# Side-chain replacements in a nanobody against a DUF3848 protein

The target was a DUF3848 domain-containing protein from Eubacteriales: MSSLEEKKSELERVLGVFQNYIEGSELLDVVYSKKFGYVLLGLPAADSIDDSDVTRLEDPETLVKEIYQNLAYDFMEQEGHSEDYTEATNLEKRAMREWMKEYTDQLPEYNYLLDELLG

The starting nanobody, numbered sequentially along its chain, was: EVQLLESGGGEVQPGGSLRLSCAASGFDDDVLLSSWYRQAPGKQREWVSHIGQSGKTLYAESVKGRFTISRDNAKNTLYLQMSSLRAEDTAVYYCARLFLDEEGFTLVWGQGTLVTVKP

Predicted complex (target, then binder):
Amino acid sequence: MSSLEEKKSELERVLGVFQNYIEGSELLDVVYSKKFGYVLLGLPAADSIDDSDVTRLEDPETLVKEIYQNLAYDFMEQEGHSEDYTEATNLEKRAMREWMKEYTDQLPEYNYLLDELLG
Amino acid sequence: EVQLLESGGGEVQPGGSLRLSCAASGFDDDVLLSSWYRQAPGKQREWVSHIGQSGKTLYAESVKGRFTISRDNAKNTLYLQMSSLRAEDTAVYYCARLFLDEEGFTLVWGQGTLVTVKP
């Protein structure tokens, strides 16, 4: 069980793990609000901005879930598969997990979130 | 209270260039995103470009390669450099800034500046 201070520290560590991914993404940005802390912006719906485009990062699990979803989407798109990773075959899921090891090896305590995402 | 004022609009020949400016006044601590929108006569307002707190930029497909968003934080000014202008770029151009508050998020809009590309 983490205190609020431990959650903020862990969130910052996880941000560091994903730093290069976020900086290179055309779909995501992370900003810091003095009043609300870290905020994840999703920029894929460039025609409008709504509540789904702005996510307060209240805990590290929220960030990990969002990034893993985006990595899964990226994998499916770049391989020429359906963009819907929820329809991935077992072969595709295995390849995706291997492709994501750059991040998941740094975050073994969050593997359960990847398992929840991919089933 | 943040107020936004666009300038730099005018008439231009096809293939020409213009630079739009958006000066902000007022206190501006938690700007998450700065953007340009445009509205042609008889059409809905459409998104043109974003620049995030980190400096990341994204563009609508119709303007990629021709328009460049930038900002000068010291002058609190947002810019849109427009090149290779076409008749379909004729519109009133608006700048906007995204803020986060307790109830969600708010877009603050400028008054607009007209760009006319002569046929």
């Amino acid at each position: 069980m983490s205190s609020l201070e431990e959650k903020k520290s862990e969130l910052e560590r996880v941000l560091g793990v994903f730093q290069n991914y976020i900086e290179g993404s055309e779909l995501l940005d992370v900003v810091y609000s003095k009043k609300f802390g870290y905020v994840l912006l999703g920029l894929p719906a460039a025609d409008s901005i709504d509540d789904s485009d702005v996510t307060r990062l209240e805990d590290p699990e929220t960030l990990v879930k969002e990034i893993y979803q985006n990595l899964a989407y990226d994998f499916m798109e770049q391989e020429g598969h359906s963009e819907d990773y929820t329809e991935a075959t077992n072969l595709e899921k295995r390849a995706m997990r291997e492709w994501m090891k750059e991040y998941t090896d740094q975050l073994p305590e969050y593997n359960y979130l990847l398992d929840e995402l991919l089933g | 209270e943040v107020q936004l004022l666009e300038s730099g609009g005018g008439e231009v020949q096809p293939g020409g260039s213009l630079r739009l400016s958006c000066a902000a006044s007022g206190f501006d601590d938690d700007v998450l995103l700065s953007s340009w929108y445009r509205q042609a006569p008889g059409k809905q307002r459409e998104w043109v470009s974003h620049i995030g707190q980190s400096g990341k930029t994204l563009y609508a497909e119709s303007v990629k390669g021709r328009f460049t968003i930038s900002r000068d934080n010291a002058k609190n000014t947002l810019y849109l450099q427009m090149s290779s202008l076409r008749a379909e770029d004729t519109a009133v151009y608006y700048c906007a800034r995204l803020f986060l508050d307790e109830e969600g998020f708010t877009l603050v809009w400028g008054q607009g500046t007209l760009v006319t590309v002569k046929p």

All structures and outcomes here were predicted computationally and judged at the binding interface, not measured.

## Round 1

Replacing G with H at position 52 and F with Y at position 99 greatly boosted predicted affinity. In CDR2, glycine had only grazed the target's D29, whereas histidine rested against it. Position 99, in CDR3, made no lasting contact either way. Filling space beside D29 probably helped, though neither replacement was tested alone. Both entered the working design.

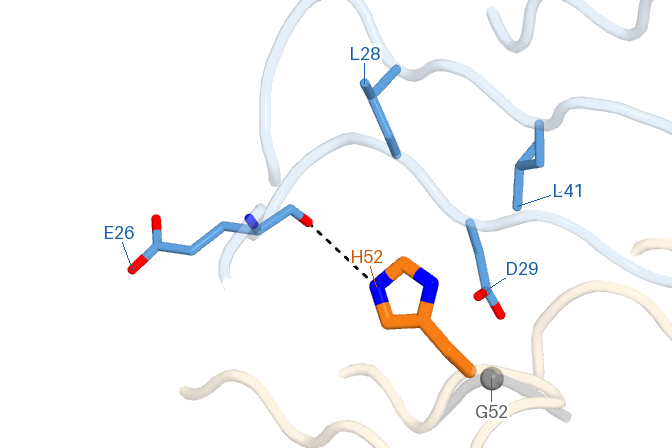
G to H at position 52, with the old side chain gray, the new orange, and target E26, L28, D29 and L41 blue. Dashes in these pictures mark polar contacts in a single prediction; the text counts only contacts that most of the models share.

## Round 2

With K to R at position 56 and F to Y at position 105, the nanobody ended up a much weaker predicted binder. Arginine kept lysine's hydrogen bonds to the target backbone at I22, S25 and L28. Tyrosine traded phenylalanine's contacts with target S52 and V54 for I49, D50 and D51. These contacts did not readily explain the loss, and neither replacement was kept.

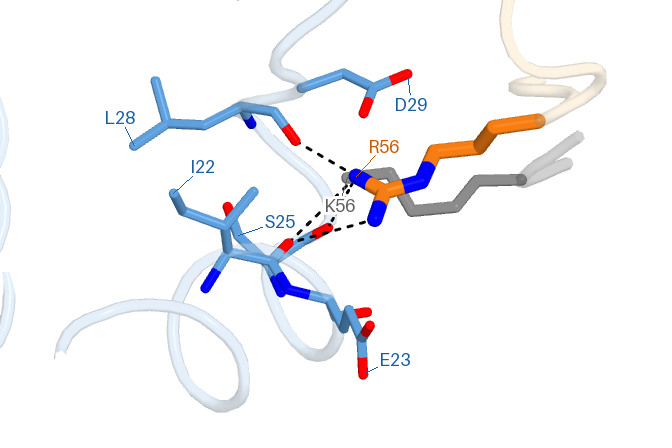
K to R at position 56, beside target I22, S25, L28 and D29.

## Round 3

The binder with H to F at position 52 and Q to L at position 53 roughly matched the working design in predicted binding. Phenylalanine reached beyond target D29 to L41 and L43, and leucine preserved glutamine's contact with target V31. However, binder L32 lost V31, perhaps cancelling a hydrophobic gain. The working design stayed unchanged.

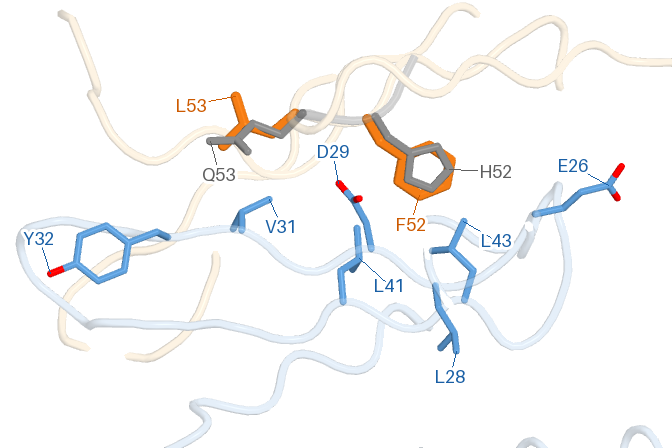
H to F at position 52 and Q to L at position 53, near target D29, V31, L41 and L43.

## Round 4

In predicted binding, Q to V at position 53 with D to L at position 101 was a step backward. Valine still met target V31, and position 101 still only skimmed target F36, so the added hydrophobic surface apparently bought little. Binder L32 again lost V31. The pair was dropped.

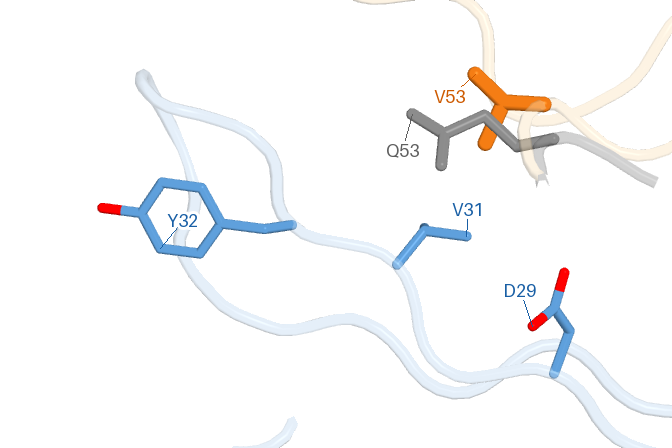
Q to V at position 53, beside target D29, V31 and Y32.

## Round 5

Replacing Q with L at position 53 and D with T at position 101 compromised predicted affinity. The backbones of binder T101 and E102 gained hydrogen bonds to target R56. Leucine held target V31, but binder L32 lost it, suggesting that glutamine at 53 better accommodated L32. Neither replacement was retained.

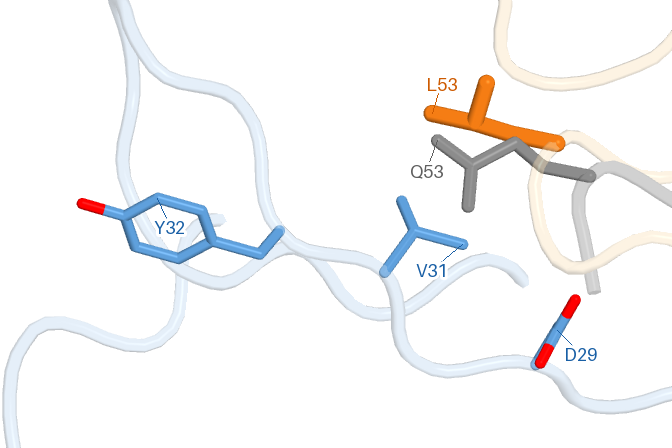
Q to L at position 53, with target D29, V31 and Y32.

## Round 6

Swapping A to Y at position 96 and E to Y at position 102 left a far weaker predicted binder. Despite its bulk, Y96 only brushed target S48 and I49. Y102 gave up glutamate's contact with target F36, and binder L32 lost target V31. Neither ring appeared to find a surface to settle against, and both were discarded.

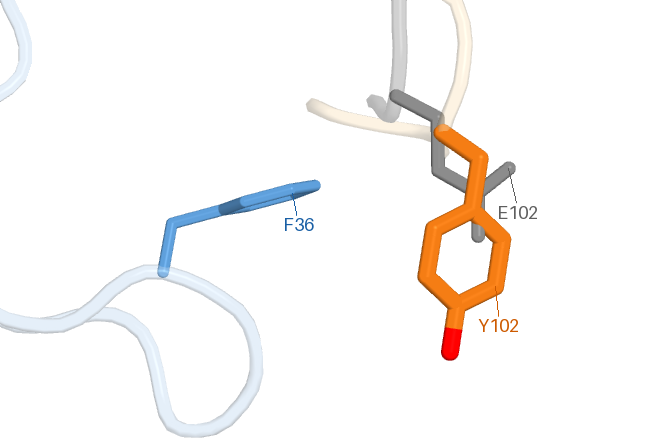
E to Y at position 102, with target F36.

## Round 7

The binder with L to F at position 32 and L to Y at position 98 was predicted to underperform the working design badly. F32 kept target V31 but exchanged V54 for S33, while Y98 kept target I49 but lost S52. Binder L107 also lost I49. The rings may have fitted less well than the smaller leucines, which stayed.

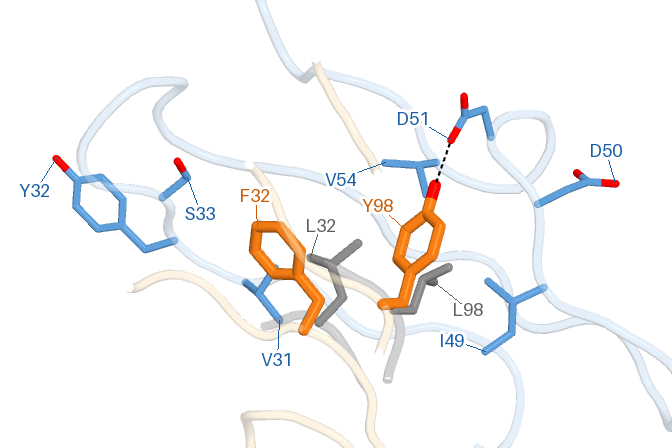
L to F at position 32 and L to Y at position 98, near target V31, S33, I49 and V54.

## Round 8

For modelled binding, Q to L at position 53 with L to N at position 58 was a large setback. Asparagine hydrogen-bonded to the backbone of target E26, where leucine had lain against that residue. L53 kept target V31, and binder L32 again lost it. A hydrogen bond near water may have been poor compensation for lost packing. Both replacements were rejected.

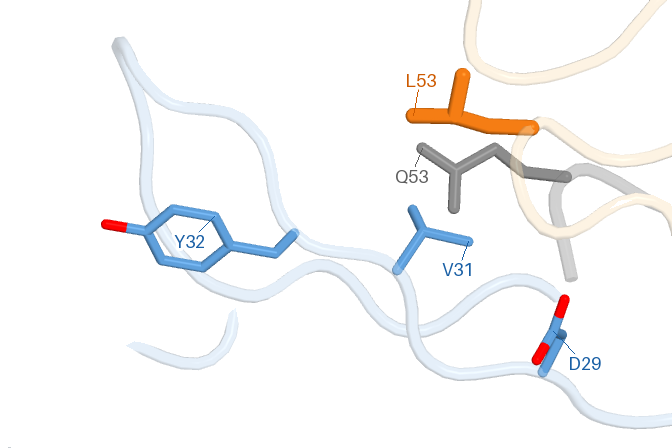
Q to L at position 53, alongside target D29, V31 and Y32.

## Round 9

Replacing D with S at position 30 and S with N at position 54 severely reduced predicted affinity. Binder D30 had hydrogen-bonded to target S33, and binder S54 to target D29. The variant could not be placed reliably on the target, so its contacts offered no explanation. It was set aside.

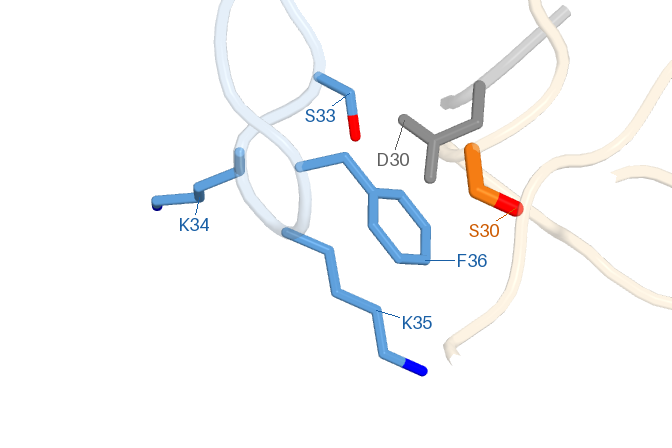
D to S at position 30, with target S33, K34, K35 and F36.

## Round 10

With S to R at position 54 and L to N at position 58, predicted binding ended up much weaker. Arginine lost serine's hydrogen bonds to target D29 and merely grazed E23 and V30. Although opposite in charge to D29, it was probably too long for this spot. N58 again traded packing against target E26 for a backbone hydrogen bond. Neither was kept.

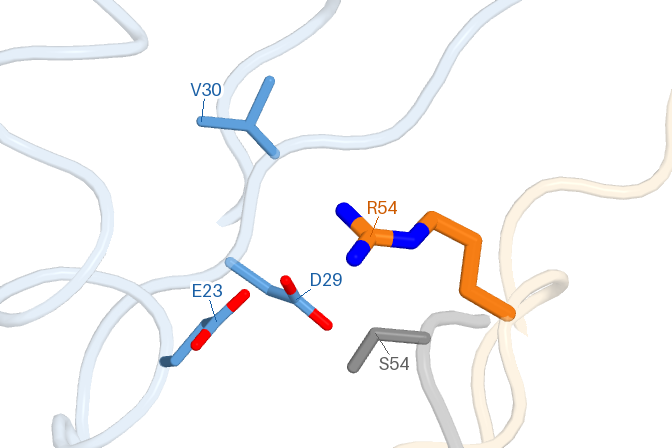
S to R at position 54, near target E23, D29 and V30.

## Round 11

The binder with D to H at position 30 and S to V at position 35 fell far short of the working design in predicted affinity. Histidine leaned on target K35 and F36 but lacked aspartate's hydrogen bond to S33, plausibly a costly exchange. Valine lost serine's faint contact with target I49, and binder L32 and L107 also lost contacts. The pair was dropped.

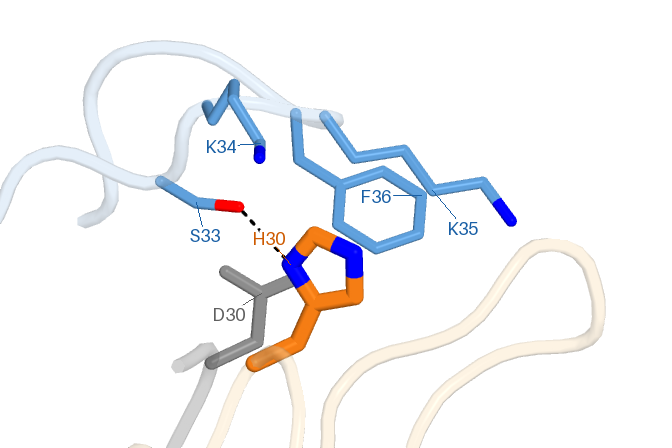
D to H at position 30, beside target S33, K35 and F36.

## Round 12

In computed binding, S to Y at position 35 with F to Y at position 105 was a step backward. Y35 met target I49 more fully than serine had, but Y105 only brushed I49 and S52, losing phenylalanine's hold on target V54. Binder L32 also lost target V31. The losses apparently outweighed the gain, and the working design stood.

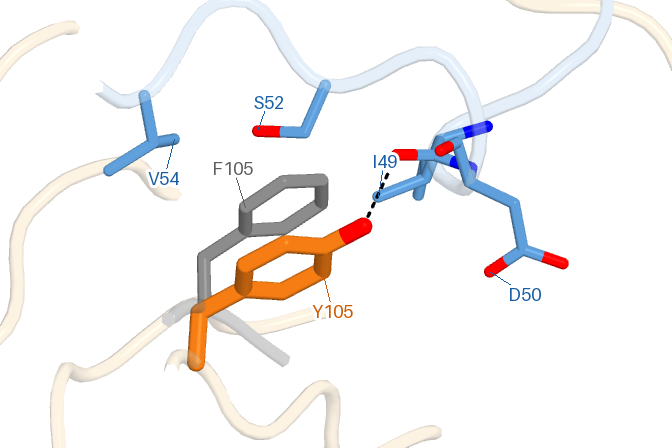
F to Y at position 105, near target I49, D50, S52 and V54.

## Round 13

Replacing K with R at position 56 and L with I at position 107 lowered predicted affinity. Isoleucine preserved the contacts with target I49 and D50. Arginine bonded to the target backbone at S25 and L28 but no longer at I22. Lysine's compact charged tip may have suited this cluster of carbonyls better, consistent with round 2. Neither replacement was adopted.

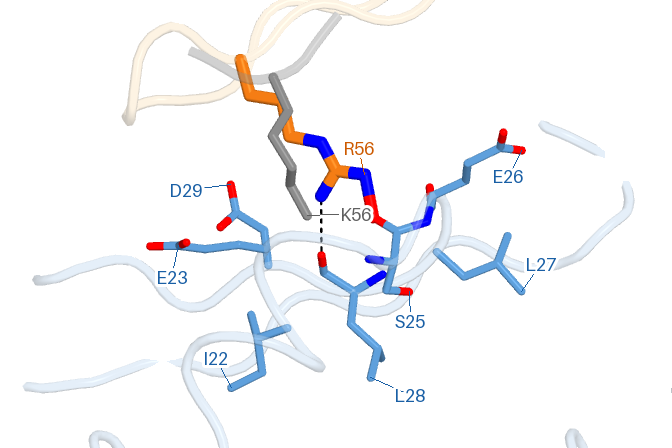
K to R at position 56, with target I22, S25 and L28.

## Round 14

Swapping H to Y at position 52 and F to Y at position 105 gave a stronger predicted binder. Y52 kept target D29, added E26, L41 and L43, and hydrogen-bonded to the E26 backbone. Y105 kept target V54 and bonded to the S52 backbone. Binder H50, Q53 and E102 also gained contacts.

Because Y105 had appeared in losing pairs, Y52 was the likelier contributor, offering phenylalanine's reach plus a hydroxyl, though no variant isolated it. Both joined the working design.

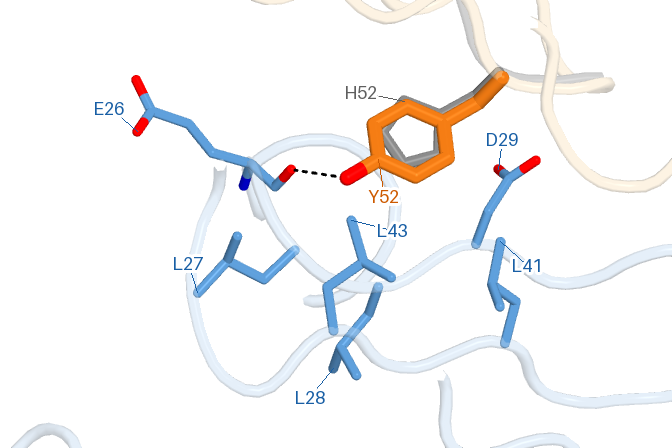
H to Y at position 52, beside target E26, D29, L41 and L43.

## Round 15

The binder with L to V at position 58 and Y to D at position 105 about matched the new working design in predicted affinity. Valine kept target E26 but lost A46. Aspartate hydrogen-bonded to target S52 and still touched V54, suggesting that position 105 did not require a ring. Contacts elsewhere were both gained and lost, and the pair was not carried forward.

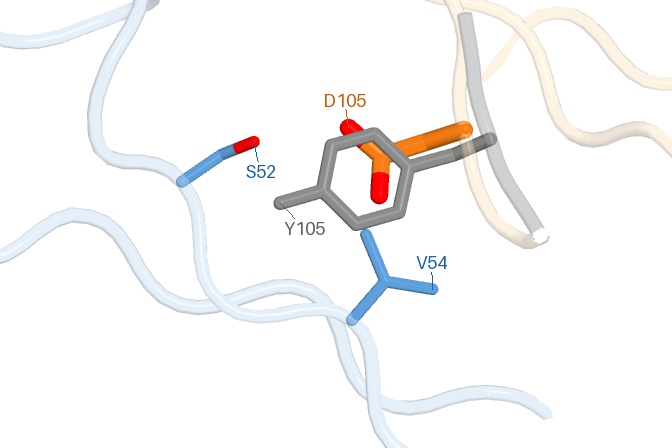
Y to D at position 105, with target S52 and V54.

## Round 16

For predicted binding, Y to S at position 52 with S to N at position 54 was a setback. Both new residues hydrogen-bonded to target D29, but position 52 lost target E26, L41 and L43, and the backbone of position 54 lost its bond to D29. New contacts, including N54's bond to the target V30 backbone, apparently could not compensate. Both were discarded.

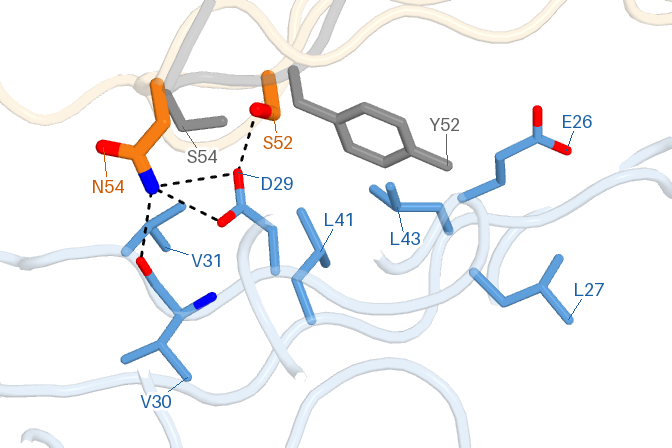
Y to S at position 52 and S to N at position 54, near target E26, D29, V30, L41 and L43.

## Round 17

Replacing D with E at position 30 and S with R at position 35 sharply compromised predicted affinity. Glutamate kept the hydrogen bond to target S33, and arginine reached target P44 and I49 and formed a salt bridge with D53. However, the nanobody shifted, with its L33 losing target L43 and I49 and its W47 losing target D47. Accommodating longer side chains probably cost more than the salt bridge returned. Neither was kept.

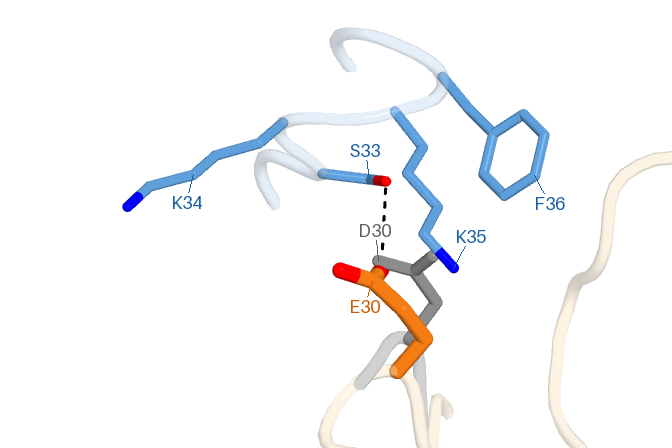
D to E at position 30, beside target S33, K34, K35 and F36.

## Round 18

With S to M at position 35 and K to W at position 56, the nanobody became a far weaker predicted binder. Methionine found no stable partner. Tryptophan only skimmed target E23, S25 and E26, forfeiting lysine's hydrogen bonds to the target backbone, a likely source of the loss. Binder L33 and Y37 also lost target I49. The pair was rejected.

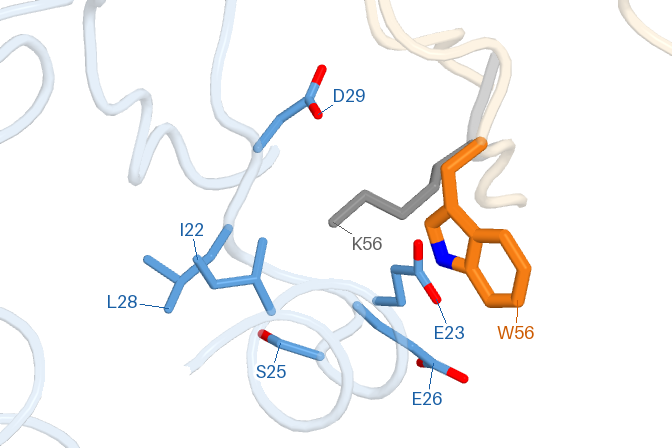
K to W at position 56, near target I22, E23, S25, E26 and L28.

## The best design and what the target favored

The best design came from round 14 and was predicted to bind far better than the start, with a confidently modelled interface. It carried G to Y at position 52 and F to Y at positions 99 and 105: EVQLLESGGGEVQPGGSLRLSCAASGFDDDVLLSSWYRQAPGKQREWVSHIYQSGKTLYAESVKGRFTISRDNAKNTLYLQMSSLRAEDTAVYYCARLYLDEEGYTLVWGQGTLVTVKP

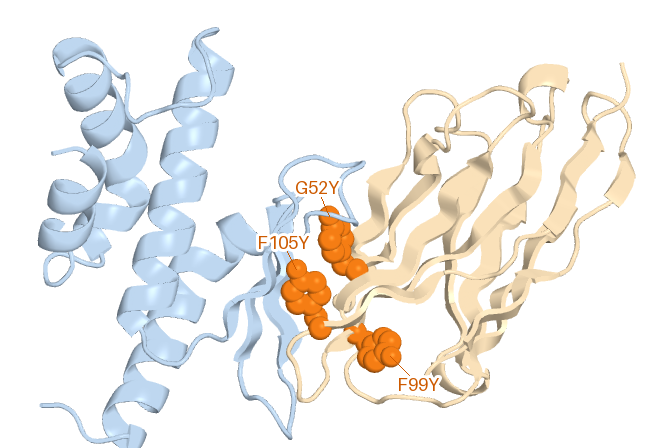
The whole final complex, with the target pale blue, the binder pale orange and side chains differing from the start as orange spheres.

Because replacements came in pairs, preferences at single positions remained inferences. The predictions favored a CDR2 fitted closely around target D29. On the binder, that meant a ring at 52, preferably tyrosine, reaching target L41 and L43, with glutamine at 53 and a small hydrogen-bonding serine at 54. Lysine at 56 engaged the target backbone at I22, S25 and L28, and an aliphatic residue at 58 lay against target E26.

Elsewhere, they favored binder D30 bonding to target S33, with leucines at 32, 33 and 107 covering hydrophobic target residues such as V31, L43 and I49. Binder E102 paired with target K35, while position 105 accepted tyrosine or aspartate bonding to target S52 and touching V54.

The predictions generally disfavored pairs that enlarged binder positions 32, 35, 54 or 56, replaced D30, put asparagine at 58, or added tyrosine at 96, 98 or 102. A new hydrogen bond or salt bridge did not improve predicted binding when established packing was lost along the way.